# Designing a minibinder for a WXG100 family protein

The target is a WXG100 family type VII secretion target from *Pseudooceanicola* sp., and the sequence used may be a single domain of it. The site is an extended, mostly helical surface that mixes aliphatic and aromatic side chains with charged ones.

Target sequence: MFGSDEIKALERRMGQAEKAIGDVAKGVTDLANAAKDLGKRIDDHKEHCRQFFAGYNKDFDRYDDLFKEIQKAIKGYGGRINYLEAQVKKLSK

Starting binder, 87 residues: MSKREKLLEFIDESAEGIGKENAEALKKKAENASDDELDDIPKEFFRAHIEAFEQAFIQIGMQAGMSEEEAKKNAKEAFKPMNEALD

Co-folded model of the target and the binder:
């Protein structure tokens, strides 16, 4: 059976852990937003290149495949981010 | 619309992505290039964008817990096909 001082110590440790989990959750959210922003920047550039090649009457299909490969690599970060989000969610319950 | 005019407009539309200094330098090259030389300028433009994207990709990898060496290796492999196509 815990005494009053032991209960207070456990409450302080629980509060510290809850804050640490929250800080990690924010860091993972910031990472997810950074990856999303990079994906958007690449998509915007791809669309500008498409307009450019159409204006030059040149084939864009080769470069479209190359942009897809870069986006696939960004999606690889998505898997790691999803895992971290799931782990944080488990700790928060 | 001429090839030169299309290129100048494209550079202007992309200035936020490549930065104003790079956009101004590319515009001057496009204004002064012969018609034969104009095809080389889009390659420089794409290279500048790809380099910026590669640096951002490295930073994201480090934020995700990779060492700088690991993040650079991962980015080099991911961007290799595009960099080779631009060479």

All structures and outcomes here are computed, so every effect on binding is a prediction rather than a measurement. Each mutant is built on and compared with the baseline, the best design so far. The first baseline is the starting binder, which has no reliable placement on the target.

## 1. His49→Asn

Changing His49→Asn in the binder's third helix is predicted to be harmful. Asparagine replaces the imidazole ring with a short, neutral amide. Neither design has a well-defined pose, so no contact explains the decline.

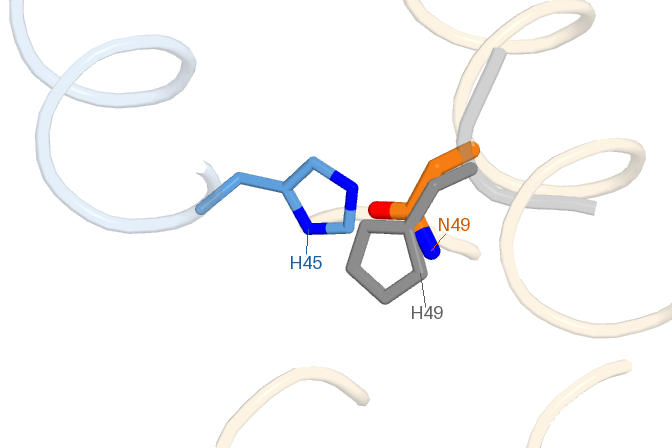
His49→Asn is shown near target His45, with the old side chain in gray, the new one in orange and target residues in blue. Here and below, any dashes link polar atoms that lie close in one sampled model; the text goes by what most predictions agree on, which may be fewer bonds.

## 2. Phe45→Ile and Phe57→Leu

The mutant carrying Phe45→Ile and Phe57→Leu ranks lower than the baseline. Both mutations keep helix 3 hydrophobic but trade a flat ring for a smaller, branched side chain. With the pose still uncertain, neither can be singled out.

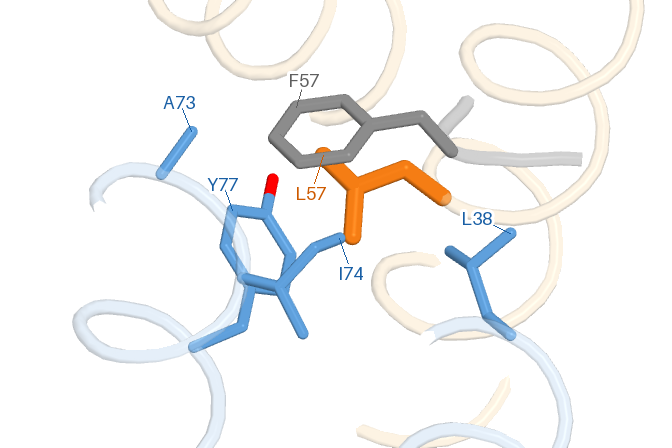
Phe57→Leu is shown with target Leu38, Ala73, Ile74 and Tyr77.

## 3. His49→Gln

With His49→Gln, the modelled interaction gets weaker. Glutamine carries its amide one carbon farther out than asparagine, but the binder again fails to settle on the target. Neither amide helps on its own in the starting design.

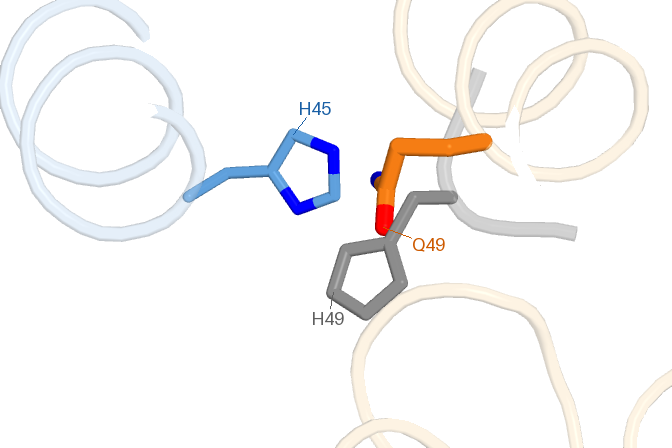
His49→Gln is shown beside target His45.

## 4. Glu13→Ile and Phe79→Gln

Together, Glu13→Ile and Phe79→Gln score below the baseline. Helix 1 exchanges a charge for a hydrophobic group, while helix 4 exchanges an aromatic ring for a polar one. No dependable interface emerges to show which matters.

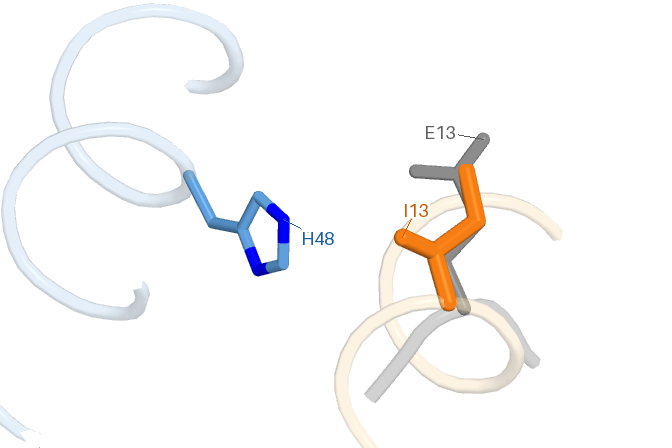
Glu13→Ile is shown near target His48, with the old binder laid onto the new pose.

## 5. Lys6→Phe and Pro42→Gly

Lys6→Phe and Pro42→Gly leave predicted binding essentially unchanged. The first adds a ring to helix 1, and the second removes a backbone constraint from helix 3. The pose remains unresolved, and the starting design stays as the baseline.

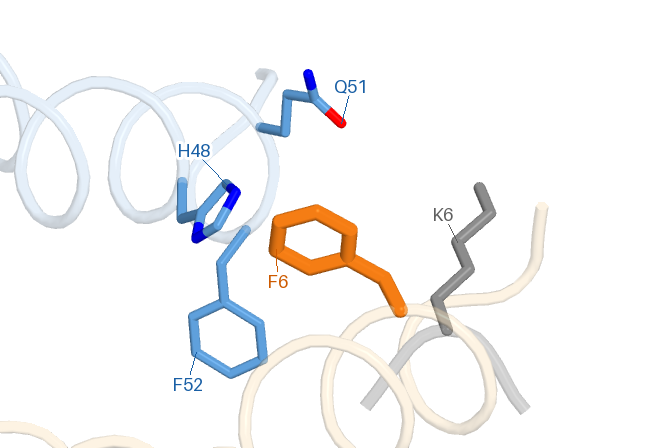
Lys6→Phe is shown with target His48, Gln51 and Phe52, with the old binder laid onto the new pose.

## 6. Phe46→Met and His49→Gln

Predicted binding is improved when Phe46→Met accompanies His49→Gln. The binder now adopts a defined pose. Its Met46 nestles among target His45, Phe53, Tyr63 and Phe67, and its Gln49 rests against target His45.

Methionine is flexible and its sulfur interacts well with aromatic rings, so it may fit this cluster where a rigid phenylalanine cannot. Since Gln49 alone ranks lower in mutant 3, the comparison points to Met46, although it may need the glutamine beside it. Both mutations enter the baseline.

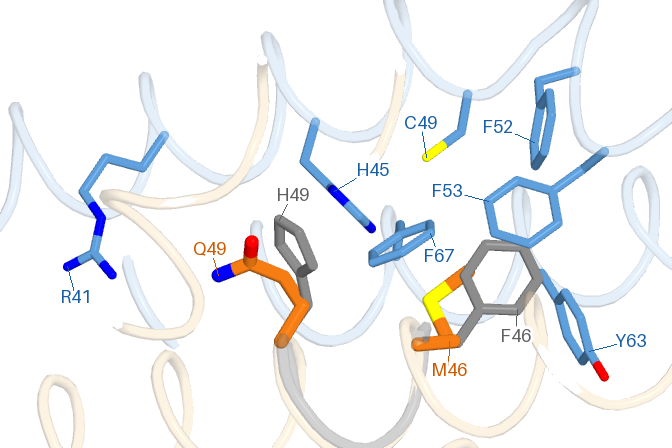
Phe46→Met and His49→Gln are shown with target Arg41, His45, Cys49, Phe52, Phe53, Tyr63 and Phe67.

## 7. Phe45→Val, Ala56→His and Glu69→Lys

The combination of Phe45→Val, Ala56→His and Glu69→Lys scores far above the baseline. In helix 3, binder His56 keeps the alanine's contact with target Leu38 and adds a hydrogen bond to target Arg41. A polar ring plausibly suits this spot, where a hydrophobic side chain neighbors a charged one. Binder Val45 gives up the phenylalanine's contact with target His45, and position 69, in helix 4, makes no lasting target contact before or after.

Elsewhere, binder Lys6 gains a hydrogen bond to the backbone of target Gly55, and binder Asp39 forms a salt bridge with target Lys58. Binder Asn74 loses its hydrogen bond to target Tyr77. The gain cannot be assigned to any one mutation, and all three are carried forward.

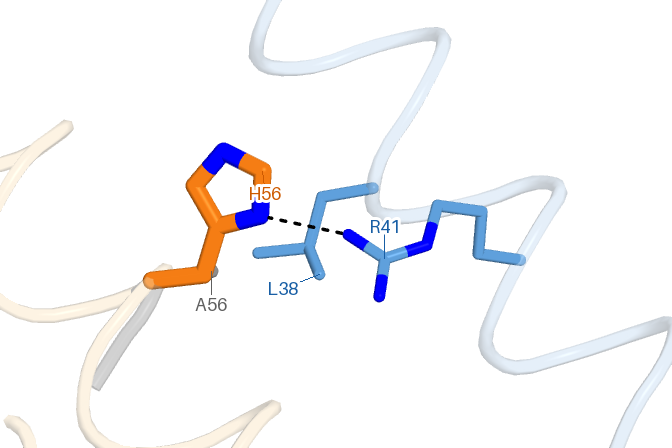
Ala56→His is shown with target Leu38 and Arg41.

## 8. Phe53→Lys and Ala85→Met

Introducing Phe53→Lys and Ala85→Met makes the modelled interaction much weaker, and the defined pose disappears. In the baseline, binder Phe53 in helix 3 lies against target Leu38, Arg41, Ile42 and His45. Binder Ala85 in helix 4 only grazes target Arg62, Tyr63 and Leu66.

Lysine removes a broad hydrophobic face and would bring a positive charge near target Arg41. That makes it the likelier cause, though crowding by Met85 is not excluded.

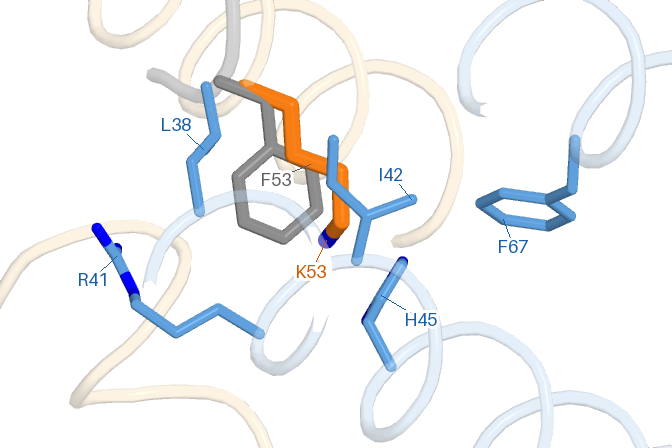
Phe53→Lys is shown with target Leu38, Arg41, Ile42, His45 and Phe67, with the mutant laid onto the earlier design's pose.

## 9. Ser14→Thr

The single mutation Ser14→Thr, in helix 1, is predicted to be helpful. Serine brushes target His48, whereas threonine brushes target His45. Binder Phe10 gains contact with target His45, and binder Met82 with target Tyr63. The hydrogen bond from binder Glu13 to target His48 is lost, as is the salt bridge from binder Asp39 to target Lys58.

Threonine itself makes little contact, so its extra methyl group may act indirectly, adjusting how the helices sit and favoring packing over those polar links. Thr14 joins the baseline.

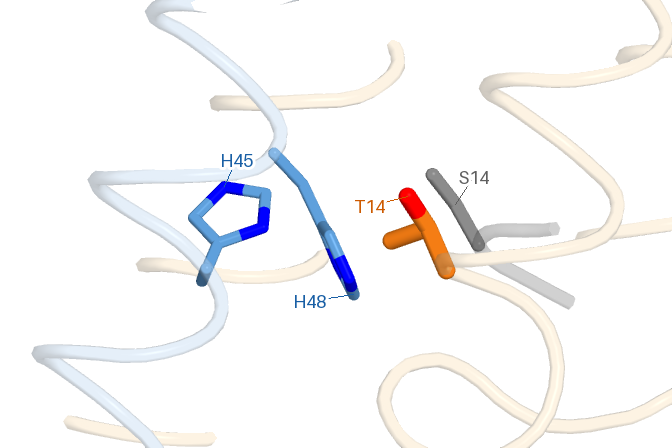
Ser14→Thr is shown with target His45 and His48.

## 10. Glu16→Gln and Phe79→Leu

Predicted binding is sharply reduced by Glu16→Gln with Phe79→Leu, and the binder can no longer be placed reliably. In the baseline, binder Glu16 in helix 1 has no persistent target contact, while binder Phe79 leans on target Ile70. The smaller leucine may leave a gap there or loosen the binder's own core. Both mutants that replace Phe79 rank lower, but each carries a second mutation.

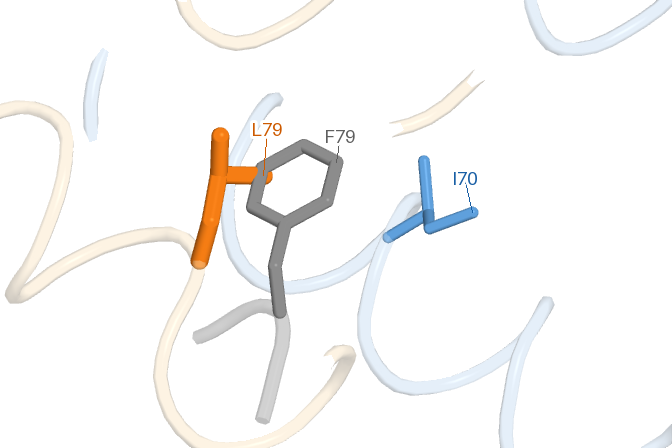
Phe79→Leu is shown beside target Ile70.

## 11. Phe10→Tyr, Leu38→Met and Asp39→Glu

The mutant with Phe10→Tyr, Leu38→Met and Asp39→Glu ranks far lower and lacks a settled pose. Binder Phe10 had been surrounded by target His45, His48, Cys49 and Phe52. In helix 3, binder Leu38 had only skimmed target Tyr56, and binder Asp39 had skimmed target Tyr56 and Lys58.

All three mutations look conservative, but a hydroxyl added to an enclosed ring needs room and a hydrogen-bonding partner. Tyr10 may find neither, although its effect is not isolated.

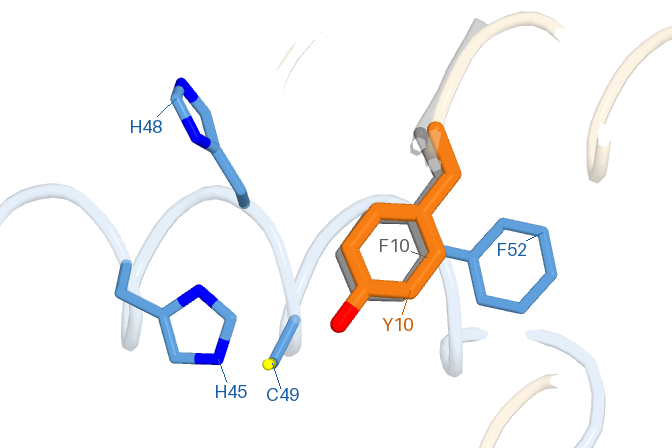
Phe10→Tyr is shown among target His45, His48, Cys49 and Phe52.

## 12. Gly61→Ala and Gln63→Glu

Gly61→Ala and Gln63→Glu, both in helix 3, together score below the baseline. Each turns a glancing contact into a fuller one, Ala61 with target Tyr77 and Glu63 with target Leu31. Binder Lys6 also gains contact with target Tyr56.

However, binder Phe57 loses its backbone hydrogen bond to target Tyr77, and binder Ile60 loses contact with target Ala35 and Tyr77. The added methyl group may displace the tyrosine, and a carboxylate is a poor partner for leucine.

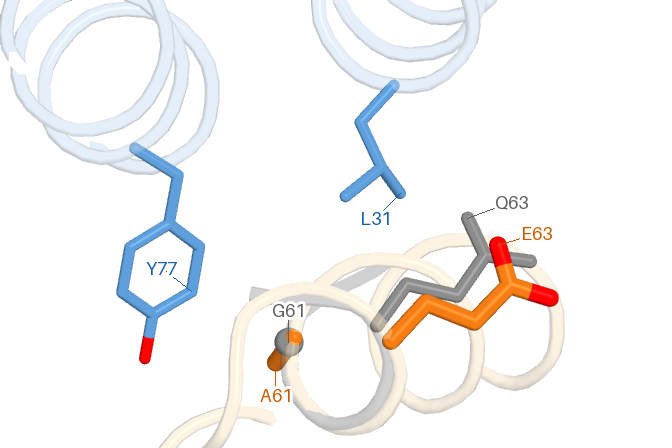
Gly61→Ala and Gln63→Glu are shown with target Leu31 and Tyr77.

## 13. Lys3→Met and Gly61→Ser

Pairing Lys3→Met with Gly61→Ser is predicted to be very harmful. In helix 1, Met3 still touches target Tyr56 but lacks the backbone hydrogen bond that Lys3 made to it. Ser61 gains a hydrogen bond to target Tyr77, while the one from the backbone of binder Phe57 disappears. Binder Ile60 also parts from target Ala35, and binder Met82 from target Tyr63.

The losses at Phe57 and Ile60 echo mutant 12. This suggests that glycine leaves room that Tyr77 needs, though neither replacement is tested alone.

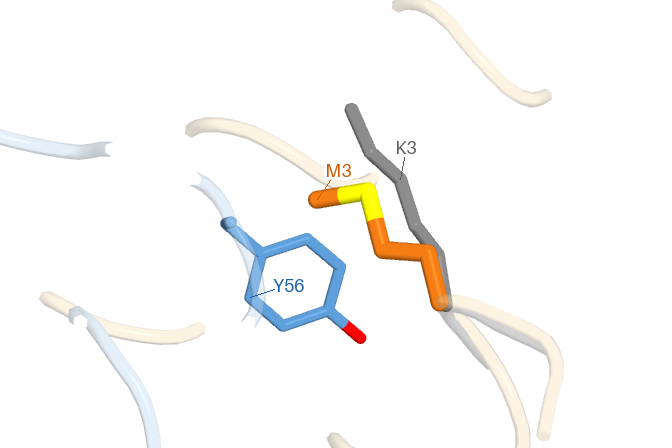
Lys3→Met is shown beside target Tyr56.

## 14. Leu7→Lys

With Leu7→Lys alone, the modelled interaction gets far weaker. Binder Leu7, in helix 1, sits against target Phe52, and the mutant has no trustworthy pose. Burying a charge in place of this hydrophobic contact is probably costly, and it may also disturb the binder's fold.

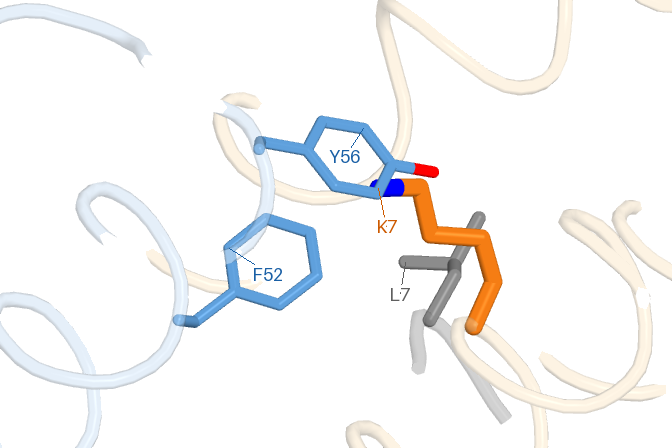
Leu7→Lys is shown with target Phe52 and Tyr56, with the mutant laid onto the earlier design's pose.

## 15. Leu7→Lys and Gln49→Glu

Leu7→Lys combined with Gln49→Glu scores far below the baseline. The pose is again lost, and with it the contacts of binder Leu7 with target Phe52 and binder Gln49 with target His45. Lys7 alone causes a large drop, so this shows only that Glu49 does not rescue it.

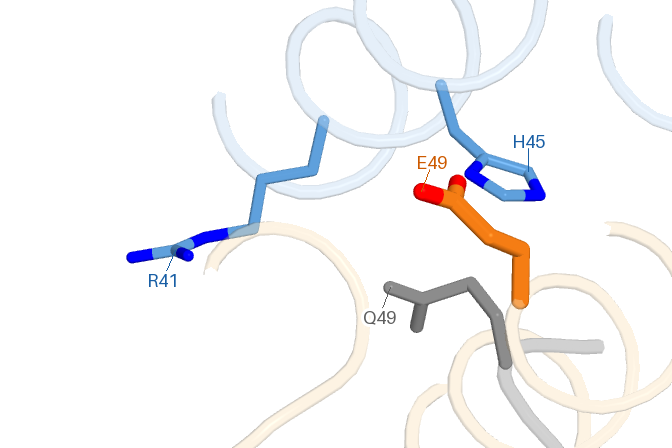
Gln49→Glu is shown with target Arg41 and His45, with the mutant laid onto the earlier design's pose.

## 16. Ala78→Ile and Pro81→Phe

Ala78→Ile and Pro81→Phe, both in helix 4, reduce predicted binding. Ile78 presses against target Ile70 and Ala73, which alanine only approached. Phe81, like the proline, hardly reaches target Leu66. Binder Glu13 regains its hydrogen bond to target His48, and binder Pro42 gains contact with target Phe53 and Tyr56.

Meanwhile, binder Phe10 separates from target His45, and binder Phe57 loses both its contact with target Ala73 and its backbone hydrogen bond to target Tyr77. The added bulk appears to shift the binder at the expense of established contacts.

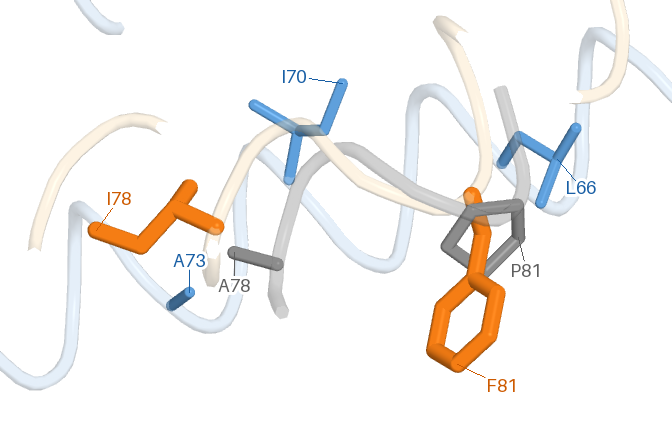
Ala78→Ile and Pro81→Phe are shown with target Leu66, Ile70 and Ala73.

## The final design

The best design is mutant 9, which carries Ser14→Thr, Phe45→Val, Phe46→Met, His49→Gln, Ala56→His and Glu69→Lys. It ranks far higher than the starting binder and has a confidently predicted interface.

Final sequence: MSKREKLLEFIDETAEGIGKENAEALKKKAENASDDELDDIPKEVMRAQIEAFEQHFIQIGMQAGMSEKEAKKNAKEAFKPMNEALD

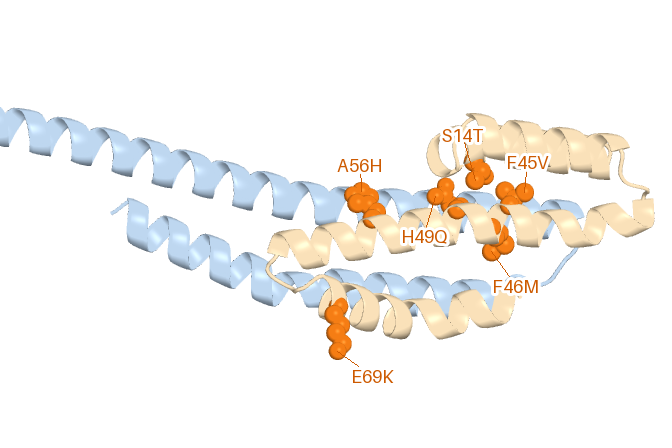
The whole final complex is shown with the target in pale blue, the binder in pale orange and the side chains that differ from the start as orange spheres.

## What this target wants from a binder

The predictions favor a long, largely hydrophobic interface centered on the binder's third helix. There, flexible Met46 meets target Cys49, Phe53, Tyr63 and Phe67, with binder Ile50 also against Phe67. The ring of binder Phe53 covers target Leu38, Arg41, Ile42 and His45. Binder Phe57 and Ile60 fit between target Leu38 and Tyr77, with glycine preferred at nearby position 61. Polar Gln49 and His56 rest on target His45 and Leu38, respectively, although the His56 hydrogen bond to Arg41 does not persist in the final model.

The flanking helices extend this surface. In helix 1, the models favor hydrophobic Leu7 and Phe10 against target Phe52, with threonine at position 14. Binder Lys3 and Lys6 supply hydrogen bonds at target Tyr56 and Gly55. In helix 4, nonpolar Phe79, Met82 and Leu86 cover the patch formed by target Tyr63, Leu66, Phe67 and Ile70.

The clearest thing to avoid is lysine at binder position 7. With less certainty, because the mutations come in groups, the predictions also disfavor a charge at 53, a hydroxyl on the ring at 10, a smaller side chain at 79, and added bulk at 61, 78 and 81. A new local contact is not enough when established packing and the backbone hydrogen bond to target Tyr77 are lost along the way.